A nanobody against 6-carboxy-5,6,7,8-tetrahydropterin synthase

The target was 6-carboxy-5,6,7,8-tetrahydropterin synthase, or possibly one domain of it: MYQLAICRDFIAQHYLVGGDWGAENQRHSHHYRVEIQIEHDRLDSHGYLIDIVDLENALSAVIERFKDVTLNDLSEFDGLNPSLEHFARIIHEGLQSRLDFGEQKLIVKLWENERDWAGYRE

The starting binder was this nanobody: QVQLQESGGGLVQPGGSLRLSCAASGSSISLYSVGWYRQAPGKQREPVAISAVSGSTSYAEPVKGRFTISRDNAQNKVYLQMNSLKPEDTAVYYCWLKRPGEPESSWGQGTQVTVSS

A model of the two together, with the target as the first chain:
Amino acid sequence: MYQLAICRDFIAQHYLVGGDWGAENQRHSHHYRVEIQIEHDRLDSHGYLIDIVDLENALSAVIERFKDVTLNDLSEFDGLNPSLEHFARIIHEGLQSRLDFGEQKLIVKLWENERDWAGYRE
Amino acid sequence: QVQLQESGGGLVQPGGSLRLSCAASGSSISLYSVGWYRQAPGKQREPVAISAVSGSTSYAEPVKGRFTISRDNAQNKVYLQMNSLKPEDTAVYYCWLKRPGEPESSWGQGTQVTVSS
């Protein structure tokens, strides 16, 4: 399998709903790091997986939607706690809507601090 | 490895302004993502603003439009211009930096900002 990865950092806020979570029920900021990984068993005729510039542009556009806001206010999170797991899937969906990955596997990994992450893949 | 020293904190009235400065030594800040975190009493440390090594900036929603992060690579300094300050901005503010892909961040010792009504 060939692999390619790119990363971005951004800040967003969230709060938990649907229970008594104490301080987590209050709006707070996270420094997110998102890593996008592409996997495939073949390269194109030029020896590449996907055009990395296209991938970087798509990721930047997805992040512009989510950075600097409170995630709870976005329609992608209607009826959802803005957990790291939900957010990873929502980023994955945002990338799929902007680029055709064909048969290549798209993997999203998302950190909310230096240690803790969640991922999404099909 | 990299040493960070904050300055510019203090007591200010609501609606006032402060400019925080962070002097870095031991390496050029041009190699790092840099930023500011804050910690209010009884709360966890939270990010306020980042200037990524890529050149993009990002802000926590409550400070967006009021705070501006900047860097001066020639002087090896990071700044946080804080305008329209509110009591809820009261916290210890920490300078932070990290090279992408490395496991450890560097932190300053913090500078107190107090916004009193």

The site centered on a target strand carrying Asp9, Phe10 and Ile11, with His31 on another strand and Lys67 and Asp68 in a loop. The binder met it largely through CDR2 and the framework. Numbering runs sequentially along each chain and follows no antibody scheme. Every structure and binding outcome here was computed, and none was measured.

We began with Ser58Thr, in the binder's CDR2. The serine lay against the target's Phe10 and Ile11 and hydrogen-bonded to Asp68 and the Ile11 backbone. The prediction was that, if this mutation were made, the binder would bind worse. The variant could not be placed reliably. Threonine keeps the hydroxyl, so its extra methyl may have crowded a tight spot.

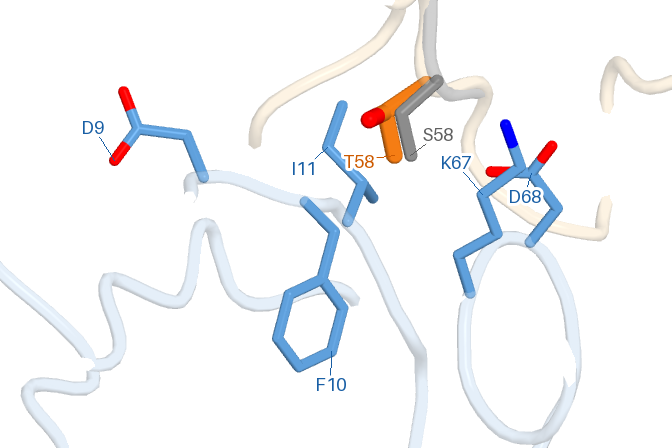
Ser58Thr overlaid on the earlier pose near target Phe10, Ile11 and Asp68, with the old side chain gray, the new one orange and target residues blue. Only one of the repeated predictions is pictured each time, with dashes for its possible hydrogen bonds; only those that persist from model to model count as bonds in the text.

Next came Pro103Thr, in CDR3, where the proline only grazed the target's Glu114. Introducing it greatly decreased the predicted affinity and left the binding position uncertain. So slight a contact hardly explains that, but proline restricts the backbone and may have held the loop in shape.

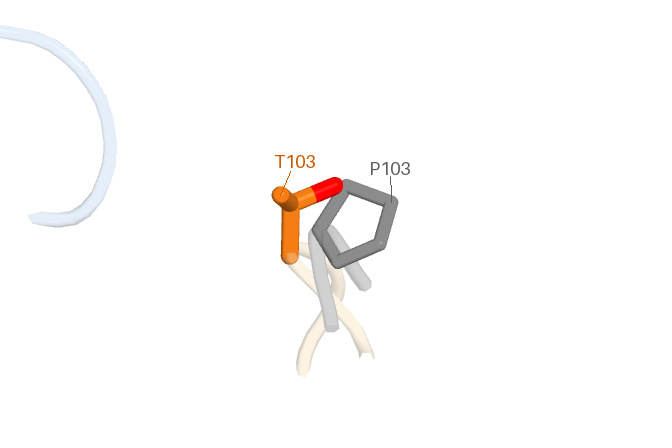
Pro103Thr overlaid on the earlier pose, with no target residue close enough to draw.

Pro103Ser replaced the same proline, at the fringe of target Glu114, with a smaller residue. It was computed to be unfavorable, though less severely, and again gave no dependable complex. Both results fit a loop that relied on proline's stiffness.

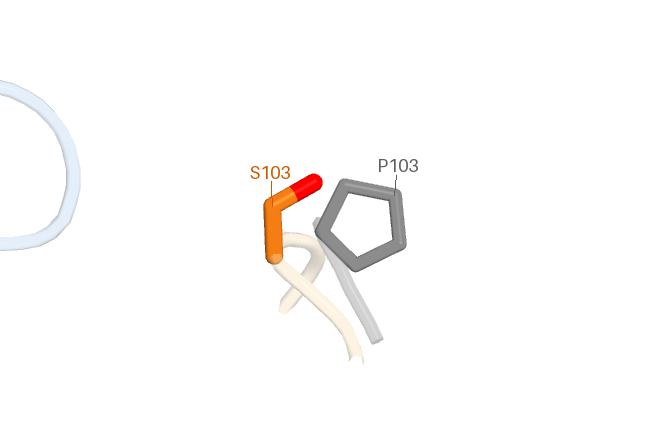
Pro103Ser overlaid on the earlier pose, with no target residue within drawing range.

Tyr59Asp changed a CDR2 residue whose backbone hydrogen-bonded to the target's Asp68. With it, the binder was expected to bind less tightly. Its placement was unclear, but a new negative charge near Asp68 could have been repelled.

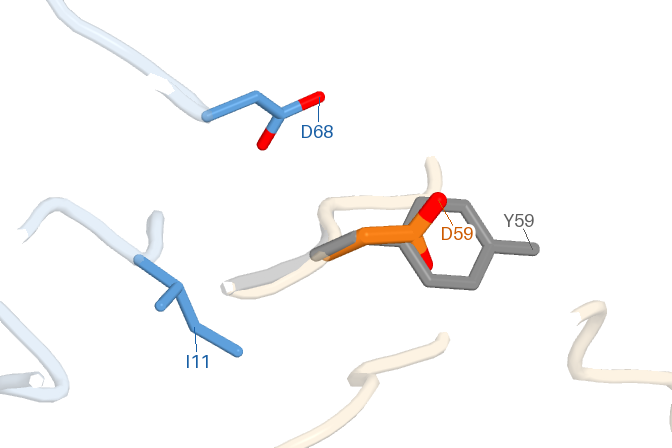
Tyr59Asp overlaid on the earlier pose, with target Ile11 and Asp68.

Tyr59Glu put a longer acid at that same backbone link to target Asp68. Upon this mutation, the complex was predicted to form far less readily, and no trustworthy arrangement emerged. Either acid might suffer from repulsion or from losing the ring's support of CDR2, and these variants could not separate the two.

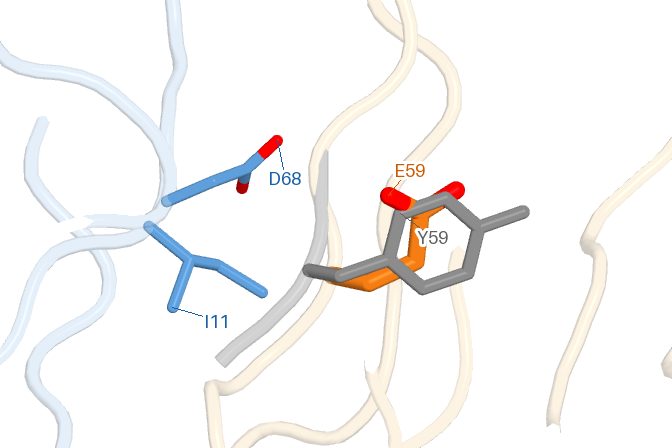
Tyr59Glu with target Ile11 and Asp68.

Ser58Ile returned to the serine that bridged the target's Ile11 backbone and Asp68. Its modeled effect on binding was to weaken it greatly. The new contacts could not be established, but isoleucine adds branched bulk and has no hydroxyl to make either hydrogen bond.

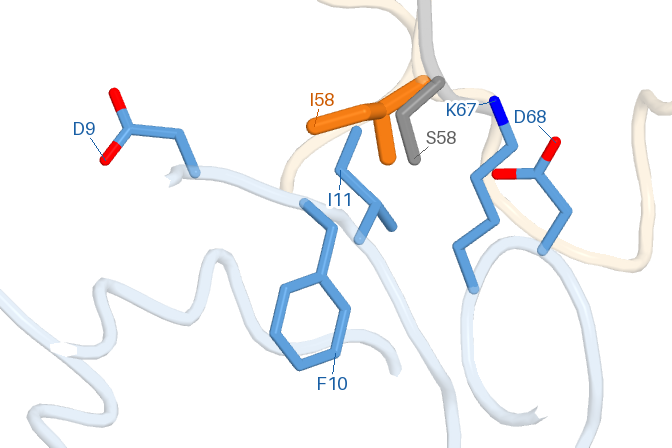
Ser58Ile overlaid on the earlier pose, among target Phe10, Ile11 and Asp68.

Ser58Glu exchanged that bridging serine for an acid. If this change were made, the binder was expected to bind worse, and its position was again unresolved. Glutamate would bring like charge toward target Asp68. All three replacements were larger than serine, which suggested that space was limited.

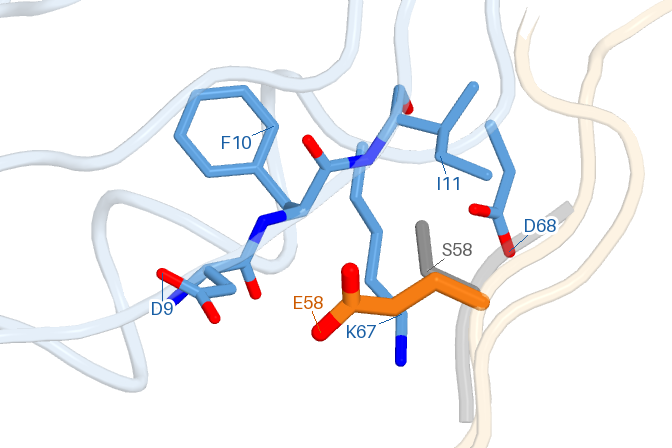
Ser58Glu overlaid on the earlier pose, among target Phe10, Ile11 and Asp68.

Ser33Ala removed a hydroxyl from CDR1, where the serine just brushed the target's Asp9. Introducing it sharply lowered the computed affinity and gave no credible placement. The hydroxyl may have mattered locally, but that faint contact did not account for so large an effect.

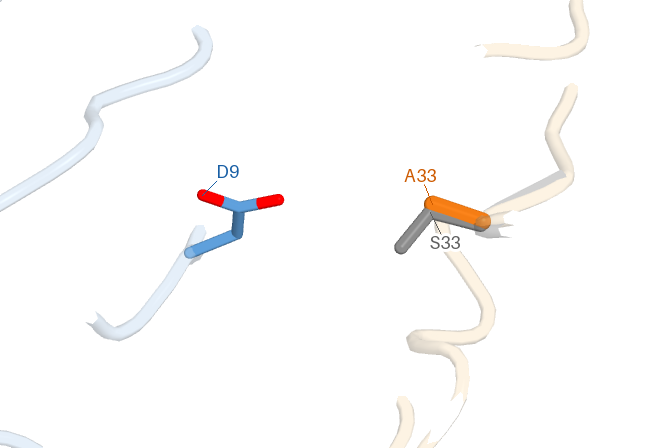
Ser33Ala overlaid on the earlier pose, with target Asp9.

Thr57Ile altered a CDR2 residue that hydrogen-bonded through its backbone to the target's Lys67. The prediction was strongly unfavorable, with the geometry of the complex in doubt. Isoleucine has a similar branched shape, so the missing hydroxyl or the added size may have disturbed the backbone.

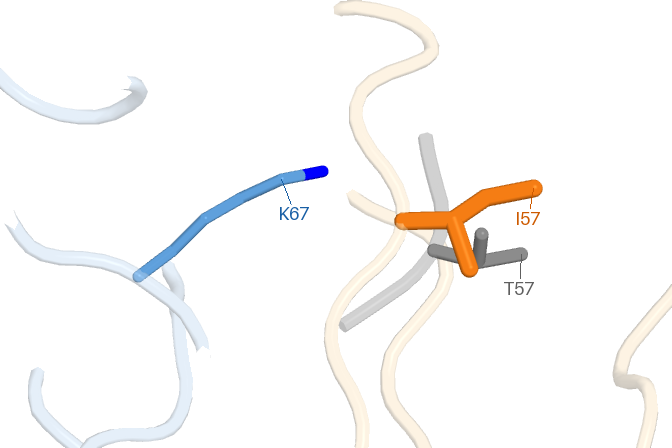
Thr57Ile with target Lys67.

Trp96Gln, at the base of CDR3, replaced a ring that rested against the target's His31. With it, the binder was expected to bind about as tightly. The glutamine lost His31 and only skimmed target Glu114, so the ring's contact seemed dispensable. The tryptophan stayed nonetheless.

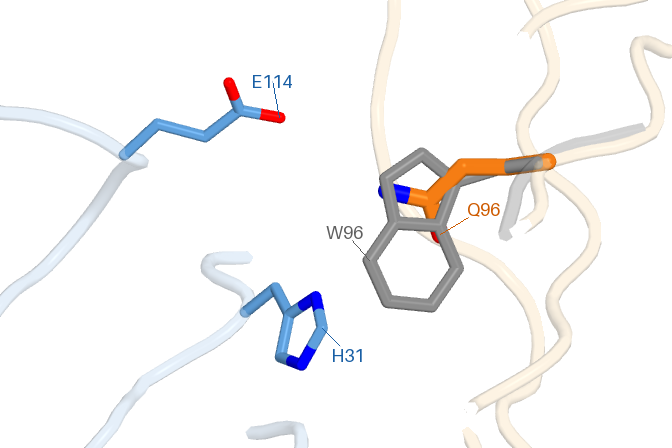
Trp96Gln with target His31 and Glu114.

Thr57Glu placed an acid at the backbone link to target Lys67. Upon this mutation, the modeled complex formed much less readily and had no well-defined arrangement. One might have expected glutamate to pair with the lysine, but a backbone contact says little about where a side chain points. Taken with isoleucine, this suggested that threonine helped shape CDR2. The starting design remained the running best.

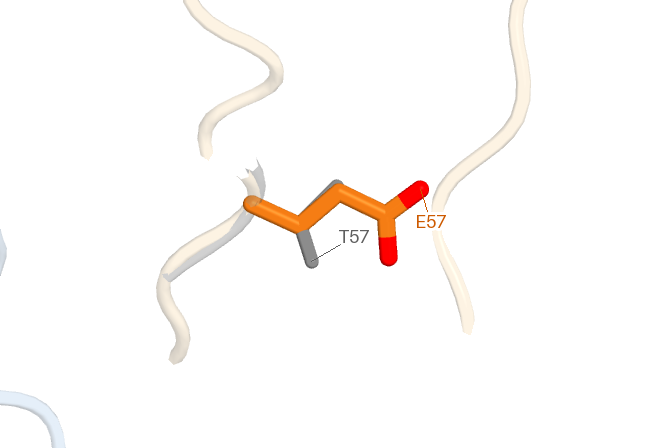
Thr57Glu overlaid on the earlier pose, with no target residue near enough to show.

Lys98Arg kept a positive charge in CDR3, where the lysine scarcely reached the target's Glu114. What it did to predicted binding was strengthen it. The arginine formed a salt bridge with target Asp9 and leaned against target Arg33, despite their like charges. Its long reach and broad charged tip probably made the bridge worth that cost. Elsewhere, binder Ser56 gained a hydrogen bond to target Lys67 and binder Lys64 one to the Asp68 backbone, while binder Glu61 drew away from target Val69, Thr70 and Asp73. This variant became the running best.

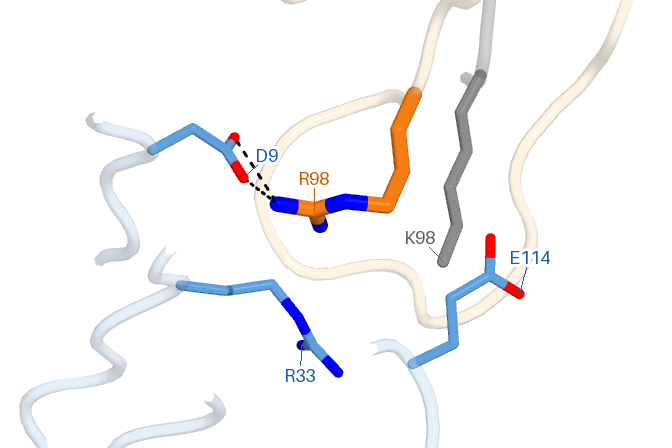
Lys98Arg with target Asp9, Arg33 and Glu114.

On that background, Ser54Ala trimmed a CDR2 serine that touched the target's Arg8. If this mutation were made, the binder was predicted to bind about equally well. Alanine kept the contact, so the hydroxyl apparently added little, although binder Ser56 lost its bond to target Lys67. The mutation was not carried forward.

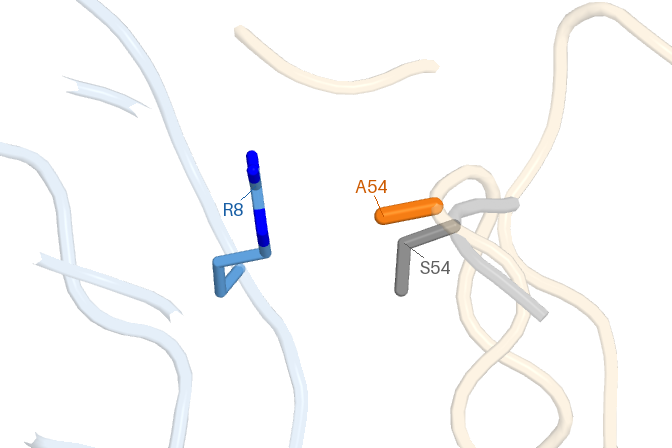
Ser54Ala with target Arg8.

Ser33Thr revisited the CDR1 serine, which in the running best now hydrogen-bonded to the target's Asp9. Introducing it increased the predicted affinity. Threonine sat against Asp9 without that hydrogen bond, so a snugger fit may have helped, which would also agree with the result for the smaller alanine on the earlier background. Binder Glu61 regained its bond to target Thr70, and binder Lys64 traded its backbone bond with target Asp68 for a salt bridge, while binder Arg98 eased off target Arg33. This became the running best.

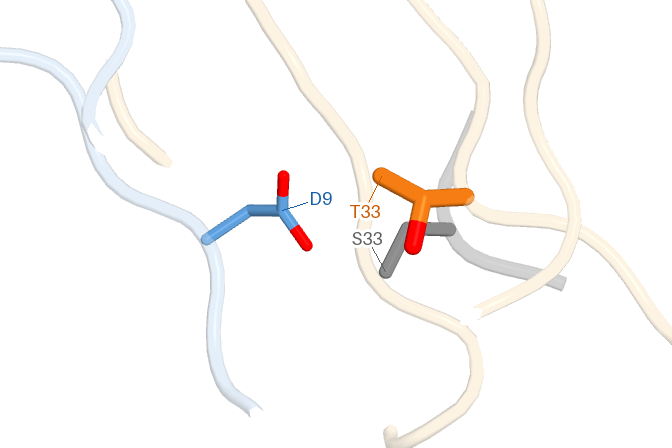
Ser33Thr with target Asp9.

Ser105Leu took away a CDR3 serine that hydrogen-bonded to the target's Glu114. It was computed to be favorable. The leucine settled against target His31, and covering that ring probably outweighed a polar bond at the edge of the site. Binder Ser56 now hydrogen-bonded to target Glu64 and Lys67, and binder Arg98 returned to target Arg33. The binder gave up contacts from Pro47 to target His30, Ser58 to Phe10, and Glu61 to Thr70. The leucine joined the running best.

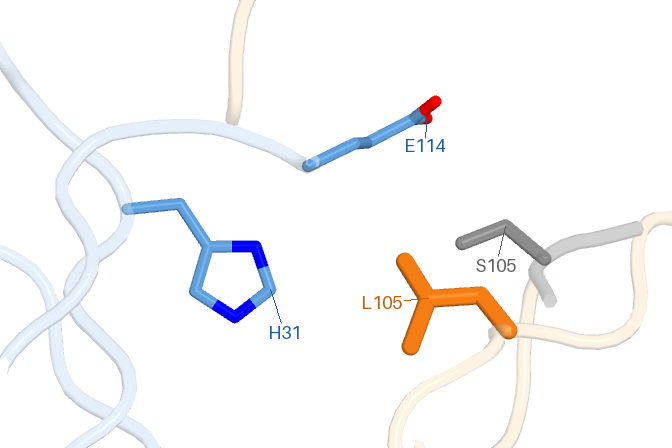
Ser105Leu with target His31 and Glu114.

Ile50Gln changed a CDR2 residue nestled among the target's Asp9, Phe10, Ile11 and His31. With it, the binder was expected to bind far less tightly, and it could not be positioned with any certainty. A polar amide was probably a poor substitute for a greasy side chain in the middle of the interface, so isoleucine stayed.

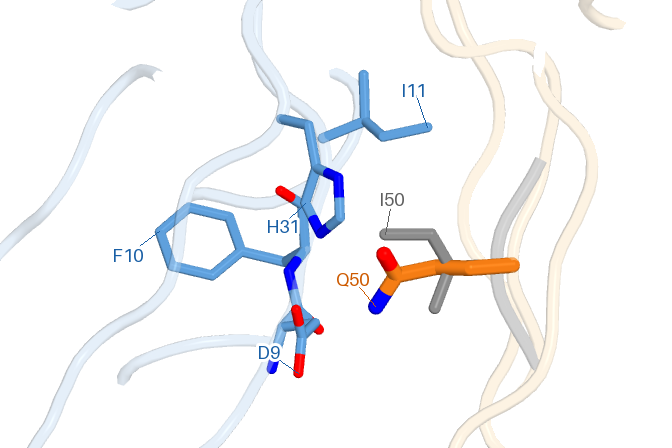
Ile50Gln overlaid on the earlier pose, with target Asp9, Phe10, Ile11 and His31.

The best design overall was therefore Ser33Thr + Lys98Arg + Ser105Leu. It was predicted to bind far better than the start, although its modeled interface carried only moderate confidence.

Its sequence was: QVQLQESGGGLVQPGGSLRLSCAASGSSISLYTVGWYRQAPGKQREPVAISAVSGSTSYAEPVKGRFTISRDNAQNKVYLQMNSLKPEDTAVYYCWLRRPGEPELSWGQGTQVTVSS

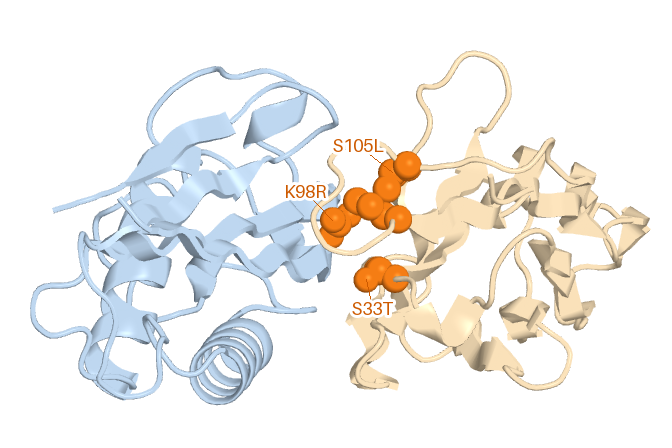
The whole final complex, with the target pale blue, the binder pale orange and the side chains that differ from the start as orange spheres.

So what does this target want? The predictions favor a hydrophobic center, with binder Ile50 against the target's Phe10 and Ile11, and binder Leu105 on His31. Beside the target's Asp9, they favor arginine at binder position 98 for a salt bridge and threonine at 33 for close contact. Along the target's Lys67 and Asp68, they favor keeping binder Thr57, Tyr59 and, between them, the small, hydrogen-bonding Ser58. Binder positions 54 and 96 each tolerated the one replacement tried.

The predictions argue against acids at binder positions 57 to 59, anything bulkier than serine at 58, isoleucine at 57, a polar side chain at 50 and alanine at 33. They also favor leaving the binder's Pro103 alone, a reminder that a residue can matter while making almost no contact with the target.